The target was a DUF2188 domain-containing protein from Lactobacillales, with the sequence: MRLTKFIIKMGPVYLIEILSGGLYTTVRKHQAQQFNSYKEAAKASKVAHGRVVKIQVDDRGRMKKHERD

The starting binder was an antibody Fv: VH: EVQLVQSGAEVKKPGESLKISCKGSGYNFENYSIGWVRQMPGKGLEWMGIIAPNADLIRYSPSFQGQVTISADKSITTAYLQWSSLKASDTAMYYCARRPGFLGNHFDHWGQGTLVTVSS VL: DIVMTQTPLSSPVTLGQPASISCRSSQSLLNSYGYTLLYWLQQRPGQPPRLLIYEVSNRASGVPDRFSGSGAGTDFTLKISRVEAEDVGVYYCMQANQLPYTFGGGTKVEIK

Folding the sequences together gives this model.
């Protein structure tokens, strides 16, 4: 069963975490912080100055291999 | 089903080392941070620190900085809390909880707890 | 550190009656991005804490609608509209506006 999740893209990187005023990112799409709703992702995208990207994951939150990069 | 399963209860003497574990399953472990919370007998909750495995990010409460080490092994989806030298005052219940991100800075799933008893 | 003060310390209630728990923070929990990072946890006897309410007023998954959160700035309230036997336990507020994250001292809800 596939689930829709949302991640934040910030140019060439993806948002992992915002903590103590720091933004933490990765080049690897599958490591990005996943949000369950567009509304929550949109809040993070404003803070991170990024854009919301929709992804499909399995019931364990894993993307298909070809989508991970 | 999301689960956080902690290692079993520990009875230790002062000065001994200890490493307790929190294994996550049913979700993508790397996409969530793990926080550690202490509850002393009959007392409230205290945040100890947090680890975000993907960012190699560890942050401690000032009260616990230098007192414990938080770590994780992504290959076995496990977070750890460890002491190099336990004190009697470390007697408490220790919980792990996962955190989805800064706007979801809520602990939506908790481990069952690990009771650590330190006595001479 | 942000100090979180809960009242009352104990709230004995008759089954089916409402309960109200107050949480006050030593400084505003409205962050610079316009979000209020205030959470409510429930800890039933002998169990780990469970998330009830996130960001002031949003119920976590599986939380009954008899639980509601409200408030702003420094003053927040958790209400249980009709207390059931399963609601016995200790309730904590928690802030995640700044490190270290801090909890209120807890409010014990019990059936009288």
């Amino acid at each position: 069963m596939r689930l829709t999740k949302f991640i934040i893209k910030m140019g060439p990187v993806y948002l992992i975490e915002i903590l103590s005023g720091g933004l933490y990112t990765t080049v690897r799409k599958h490591q990005a912080q996943q949000f369950n709703s567009y509304k929550e992702a949109a809040k993070a995208s404003k803070v991170a100055h990024g854009r919301v990207v929709k992804i499909q994951v399995d019931d364990r939150g894993r993307m298909k291999k070809h989508e991970r990069d | 089903e999301v689960q956080l399963v902690q290692s079993g209860a520990e009875v230790k003497k002062p000065g001994e080392s200890l490493k307790i574990s929190c294994k996550g399953s049913g979700y993508n472990f790397e996409n969530y941070s793990i926080g550690w919370v202490r509850q002393m007998p009959g007392k409230g909750l205290e945040w100890m620190g947090i680890i975000a495995p993907n960012a190699d990010l560890i942050r401690y409460s000032p009260s616990f900085q230098g007192q414990v080490t938080i770590s994780a092994d992504k290959s076995i989806t496990t977070a750890y809390l460890q002491w190099s030298s336990l004190k009697a005052s470390d007697t408490a219940m220790y919980y792990c909880a996962r955190r989805p991100g800064f706007l979801g800075n809520h602990f939506d799933h908790w481990g069952q707890g690990t009771l650590v008893t330190v006595s001479s | 550190d942000i100090v979180m003060t809960q009242t009352p310390l104990s709230s004995p209630v008759t089954l089916g009656q409402p309960a109200s728990i107050s949480c006050r923070s030593s400084q505003s929990l409205l962050n610079s991005y316009g979000y209020t990072l205030l959470y409510w946890l429930q800890q039933r006897p002998g169990q780990p804490p469970r998330l009830l309410i996130y960001e002031v007023s949003n119920r976590a998954s599986g939380v009954p609608d008899r639980f509601s959160g409200s408030g702003a700035g420094t003053d927040f309230t958790l209400k249980i509209s009709r207390v059931e036997a399963e609601d016995v336990g200790v309730y904590y507020c928690m802030q995640a506006n700044q490190l270290p994250y801090t909890f209120g001292g807890g409010t014990k809800v019990e059936i009288k």

Residues are numbered sequentially along each chain; H: and L: mark the binder's heavy and light chains, and target residues carry no prefix. All structures and binding effects, however plausible, were computed rather than measured.

The site combined a nonpolar surface (Ile16, Ile18, Leu19, Tyr24, Ala44 and Val47), the charged Glu17, Glu40 and Lys43, a polar stretch from His30 to Asn36, and a loop around Arg60.

Round 1 combined H:Asn31Gly and H:Arg99Leu. The asparagine had hydrogen-bonded to the Ala32 backbone and rested against Gln34, while the arginine formed a salt bridge with Glu17. The variant was predicted to bind more loosely than the starting design, which remained the incumbent. It could not be placed reliably on the target, but neither new residue could supply the former side chain's polar interactions.

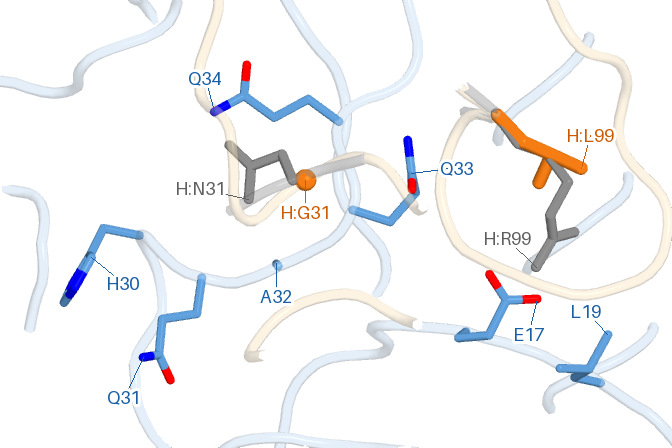
H:Asn31Gly and H:Arg99Leu, with old side chains in gray, new ones in orange, and target residues including Glu17, Ala32 and Gln34 in blue. Throughout, dashed lines are the polar contacts of just the one model drawn; the text goes by what most predictions agree on, which may be fewer bonds.

Round 2 paired H:Phe102Glu with L:Tyr101Phe. The phenylalanine had packed against Ile18, Ala44 and Val47; the tyrosine only grazed Leu19. As a result of these substitutions, predicted affinity decreased. No dependable pose emerged, although the cost of putting a carboxylate on a nonpolar surface offered a likely explanation.

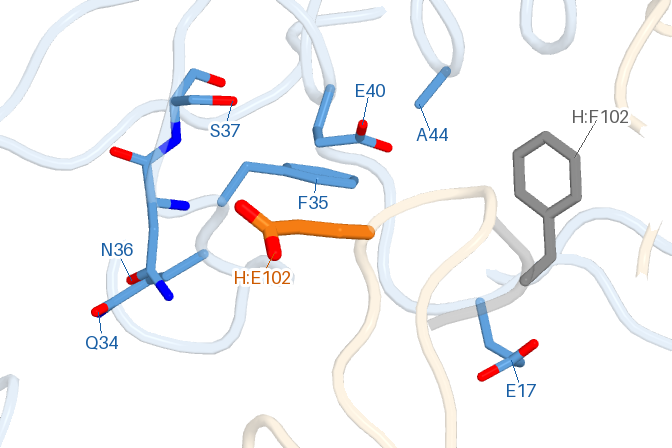
H:Phe102Glu with Glu17, Phe35, Glu40 and Ala44.

Round 3 introduced H:Asn28Gln and H:Asn31Ser in CDR-H1. H:Asn28 had touched Gly61 and bonded backbone to backbone with Arg60, while H:Asn31 engaged Ala32 and Gln34. In terms of modelled binding, the pair was a large improvement, and the variant became the incumbent. The pose shifted: H:Gln28 hydrogen-bonded to Lys5 and lay against Leu3 and Asp59 through Gly61, H:Ser31 bonded to Gln34, and the backbones of H:Phe29 and H:Glu30 paired with that of Arg60. The longer amide and compact hydroxyl may together have seated the loop better, outweighing contacts lost elsewhere with Leu19 and Val47.

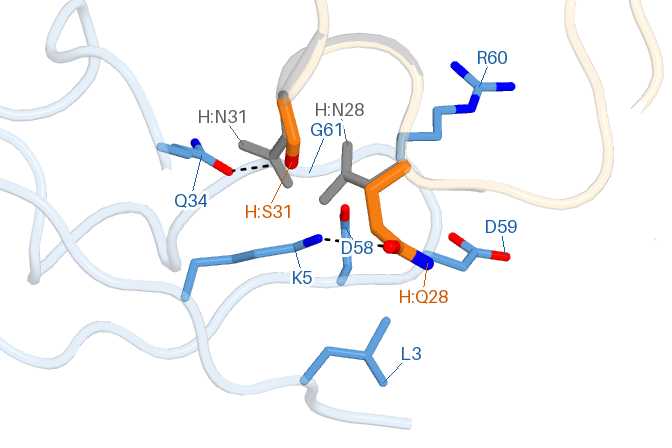
H:Asn28Gln and H:Asn31Ser with Leu3, Lys5, Gln34 and Arg60.

Round 4 tested H:Tyr27Lys and H:Tyr32Gln in the same loop. The first tyrosine had brushed Asp59, and the second hydrogen-bonded to Asn36. The computed consequence was weakened binding. H:Lys27 remained marginal, H:Gln32 found no stable partner, and H:Gln28 exchanged packing on Leu3, Lys5 and Asp59 for bonds to the target backbone. Glutamine at H:32 was perhaps too short to reach Asn36.

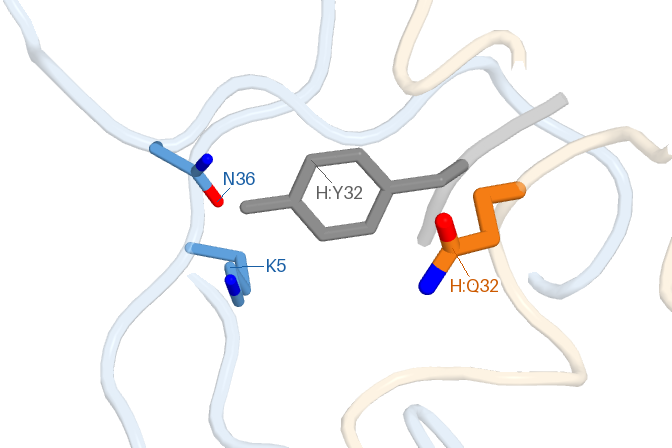
H:Tyr32Gln with Lys5 and Asn36.

Round 5 made H:Phe29Trp and H:Pro100Asn, at positions whose backbones had bonded to Arg60 and Gln33, respectively. The variant was predicted to bind much like the incumbent and was not adopted. H:Trp29 kept the Arg60 bond, as suited a main-chain interaction, whereas H:Asn100 merely skimmed Asn36. A new salt bridge between H:Arg59 and Glu17 may have offset the lost Gln33 bond and the lost packing of H:Glu30 on Arg60.

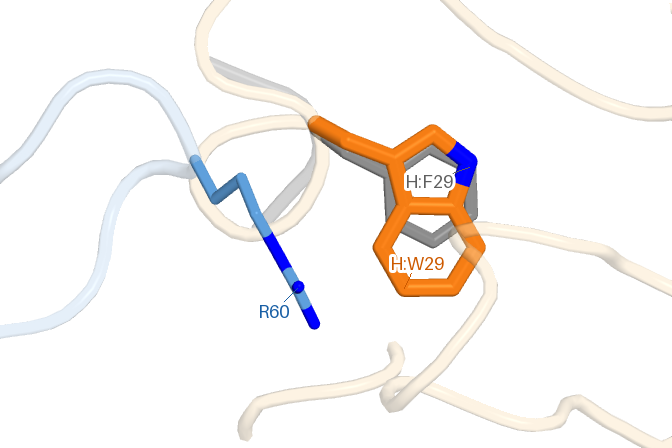
H:Phe29Trp with Arg60.

Round 6 combined H:Asn54Ser and H:Phe102Tyr. The CDR-H2 asparagine had touched Gln31 and bonded to the His30 and Ala32 backbones; the CDR-H3 phenylalanine occupied a pocket lined by Leu15, Glu17, Ile18, Gln33, Phe35 and Ala44. With these substitutions, expected affinity fell sharply. No trustworthy pose was available to explain the fall, but the pocket may have poorly accommodated an added hydroxyl, and serine may have lacked the asparagine's reach.

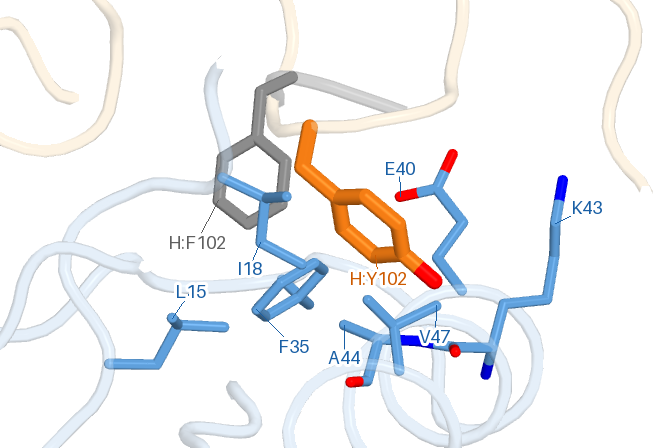
H:Phe102Tyr with Leu15, Ile18, Phe35 and Ala44.

Round 7 brought H:Tyr32Phe and L:Tyr33Glu. The heavy-chain tyrosine had bonded to Asn36, and the light-chain one covered Ile18 and Val47. For predicted binding, this was a large step backward. H:Phe32, lacking the hydroxyl, made no persistent contact, and L:Glu33 retained only Val47. CDR-H1 also lost contacts with Leu3, Asp59 and Arg60. New interactions with Glu17 and Gln31 apparently could not compensate for these losses or for a charge beside nonpolar residues.

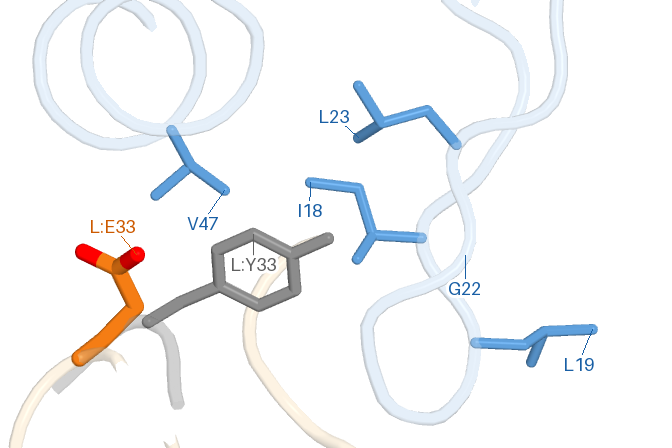
L:Tyr33Glu with Ile18, Leu19 and Val47.

Round 8 joined H:Pro100Trp to L:Tyr35Val. The proline's backbone had bonded to Gln33, while the tyrosine lay on Lys43 and Val47 and bonded to the Lys43 backbone. The modelled consequence was greatly weakened binding. Neither replacement held a lasting contact. Valine was probably too short to span the gap, and tryptophan may have disturbed CDR-H3, although round 5 suggested that proline itself was dispensable.

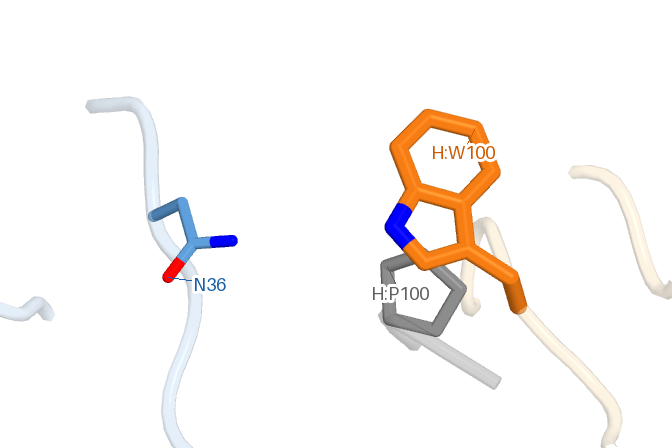
H:Pro100Trp with Asn36.

Round 9 introduced H:Leu57Phe and L:Tyr35Trp. The CDR-H2 leucine had scarcely reached Ile16 and Glu17; the CDR-L1 tyrosine engaged Lys43 and Val47. The variant was predicted to bind more tightly and became the incumbent. H:Phe57 packed against Ile16, Glu17 and Tyr24, while L:Trp35 gave up the hydrogen bond but added Ile18 to its packing. The backbone of framework residue H:Lys74 also bonded to Arg60. The larger rings plausibly covered the nonpolar surface more fully, though their contributions could not be separated.

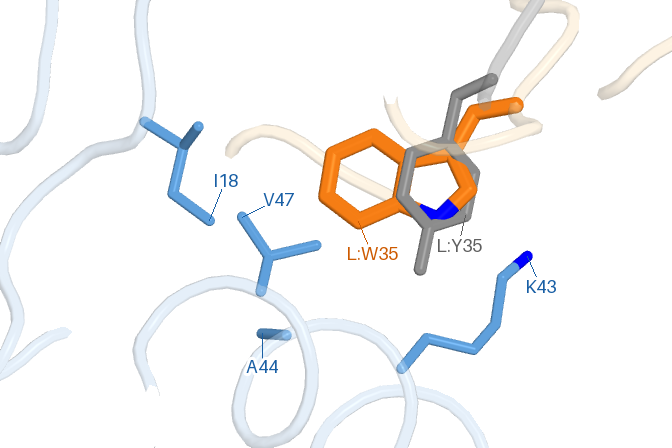
L:Tyr35Trp with Ile18, Lys43, Ala44 and Val47.

Round 10 tested H:Ser31Asp and H:Phe57Arg. The serine had bonded to Gln34, and the phenylalanine lay across Ile16, Glu17 and Tyr24. Computed affinity decreased steeply as a result. The complex could not be modelled with confidence; one possible cause was the cost of stripping water from the newly charged side chains.

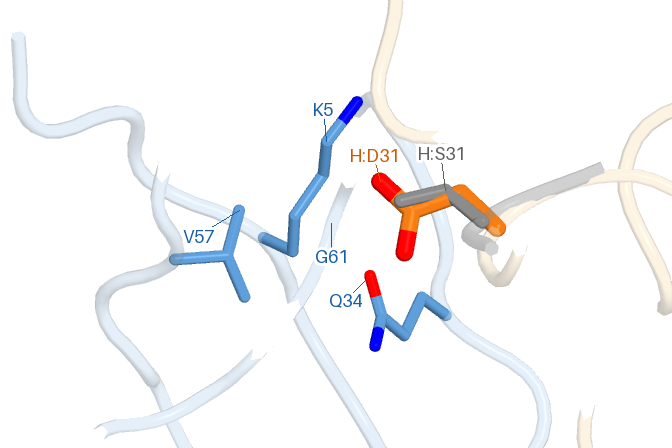
H:Ser31Asp with Lys5, Gln34, Val57 and Gly61.

Round 11 paired H:Ser31Asn with H:Phe102Arg, altering the partner of Gln34 and the occupant of the pocket. In predicted binding, the variant fell far behind the incumbent. H:Asn31 still bonded to Gln34 and added a backbone bond to Gln33, but H:Arg102 made no stable contact, and H:Gln28 lost packing on Leu3, Lys5 and Asp59. The largely nonpolar pocket seemed ill suited to a charge, even with Glu17 nearby.

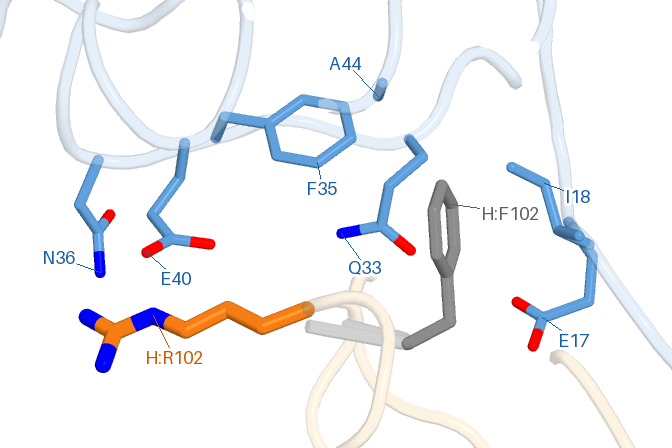
H:Phe102Arg with Glu17, Ile18, Phe35 and Glu40.

Round 12 made H:Asn54Tyr and H:Phe102Leu. The asparagine had bonded to the His30 backbone, and the phenylalanine filled the pocket. The expected consequence was weaker binding. H:Tyr54 lay along Gln31 to Gln33 and bonded to the latter, while H:Leu102 kept Glu17, Ile18 and Phe35 but lost Leu15, Gln33 and Ala44. Leucine appeared to offer suitable chemistry with too little bulk.

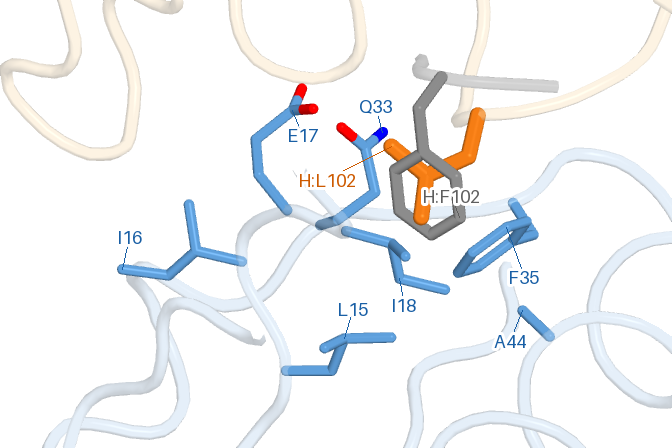
H:Phe102Leu with Leu15, Ile18, Phe35 and Ala44.

Round 13 combined H:Ala55Gly and H:Leu103Phe. The alanine had touched Ile16 and Gln31, and the leucine rested on Lys43. The variant was modelled as binding more loosely. H:Phe103 added Ala44, but H:Gly55 disengaged, H:Pro100 lost its Gln33 bond, and L:Trp35 lost Ile18. Removing the methyl group may have left a gap, while the larger ring perhaps displaced its neighbours.

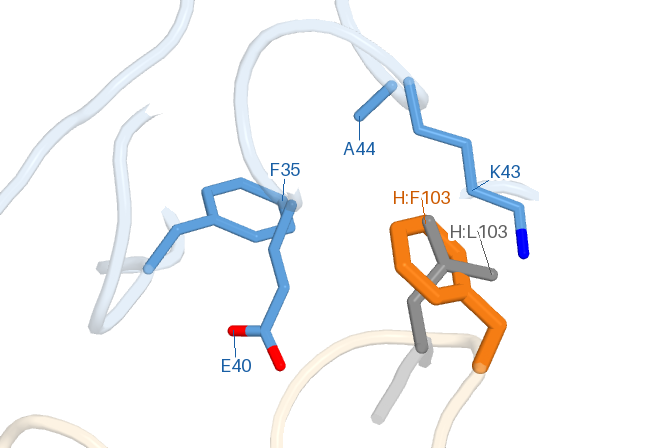
H:Leu103Phe with Phe35, Glu40, Lys43 and Ala44.

Round 14 introduced H:Phe29Arg and H:Leu103Tyr, where the old residues had met the Arg60 backbone and Lys43, respectively. Predicted affinity dropped markedly as a result. H:Arg29 preserved the backbone bond but placed a positive charge near Arg60. H:Tyr103 touched Glu40 and Lys43, while the salt bridge from L:Glu55 to Lys43 disappeared, along with the same Gln33 and Ile18 contacts as in round 13. Repulsion and crowding could both have contributed.

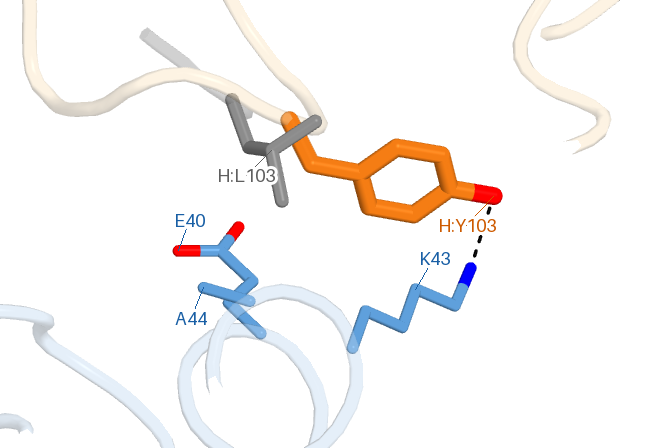
H:Leu103Tyr with Glu40, Lys43 and Ala44.

Round 15 restored starting residues through H:Ser31Asn and H:Phe57Leu. The serine had bonded to Gln34, and the ring covered Ile16, Glu17 and Tyr24. In terms of computed binding, this was a large step backward. The pose shifted, H:Asn31 touched Gln34 without bonding, and H:Leu57 retained only Tyr24. H:Gln28 also lost Leu3 and Lys5, suggesting that its contacts depended on how other residues seated the binder.

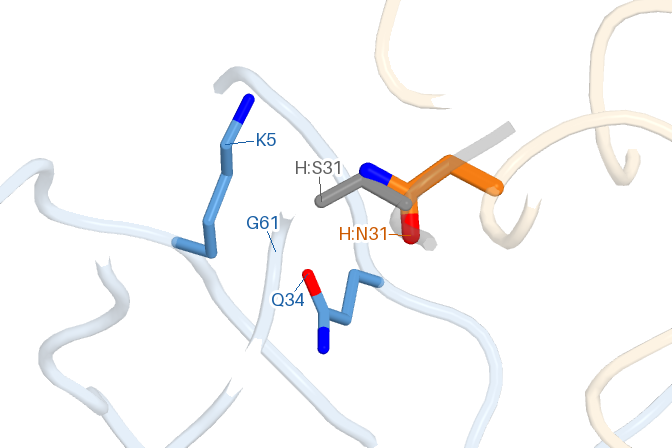
H:Ser31Asn with Lys5, Gln34 and Gly61.

The best design was that of round 9, which carried H:Asn28Gln, H:Asn31Ser, H:Leu57Phe and L:Tyr35Trp. Its interface was modelled with confidence, and it was predicted to bind far better than the starting design.

Its sequence was: VH: EVQLVQSGAEVKKPGESLKISCKGSGYQFESYSIGWVRQMPGKGLEWMGIIAPNADFIRYSPSFQGQVTISADKSITTAYLQWSSLKASDTAMYYCARRPGFLGNHFDHWGQGTLVTVSS VL: DIVMTQTPLSSPVTLGQPASISCRSSQSLLNSYGWTLLYWLQQRPGQPPRLLIYEVSNRASGVPDRFSGSGAGTDFTLKISRVEAEDVGVYYCMQANQLPYTFGGGTKVEIK

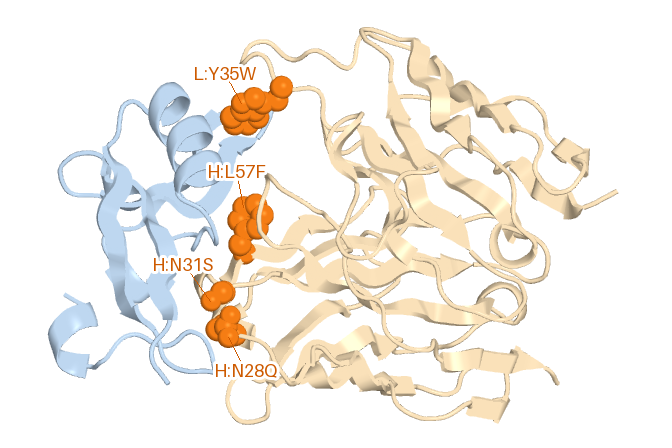
The final complex, with the target in pale blue, the binder in pale orange and the substituted side chains as orange spheres.

Overall, the predictions favored aromatic coverage of the target's nonpolar surface: phenylalanine at H:102 in the pocket around Ile18 and Phe35, phenylalanine at H:57 over Ile16 and Tyr24, and L:Tyr33 and L:Trp35 over Ile18 and Val47. Around this core they favored neutral hydrogen-bonding side chains, with H:Gln28 meeting Lys5, H:Ser31 meeting Gln34, H:Tyr32 meeting Asn36 and H:Asn54 meeting His30. The best model also retained backbone pairing with Arg60 and salt bridges from H:Arg99 to Glu17 and from L:Glu55 to Lys43. Because substitutions came in pairs, each preference remained an inference. With that caution, the predictions argued against charges on the nonpolar surface, a positive residue beside Arg60, a hydroxylated or smaller side chain at H:102, aromatic bulk at H:103, and shorter side chains at H:55 or L:35.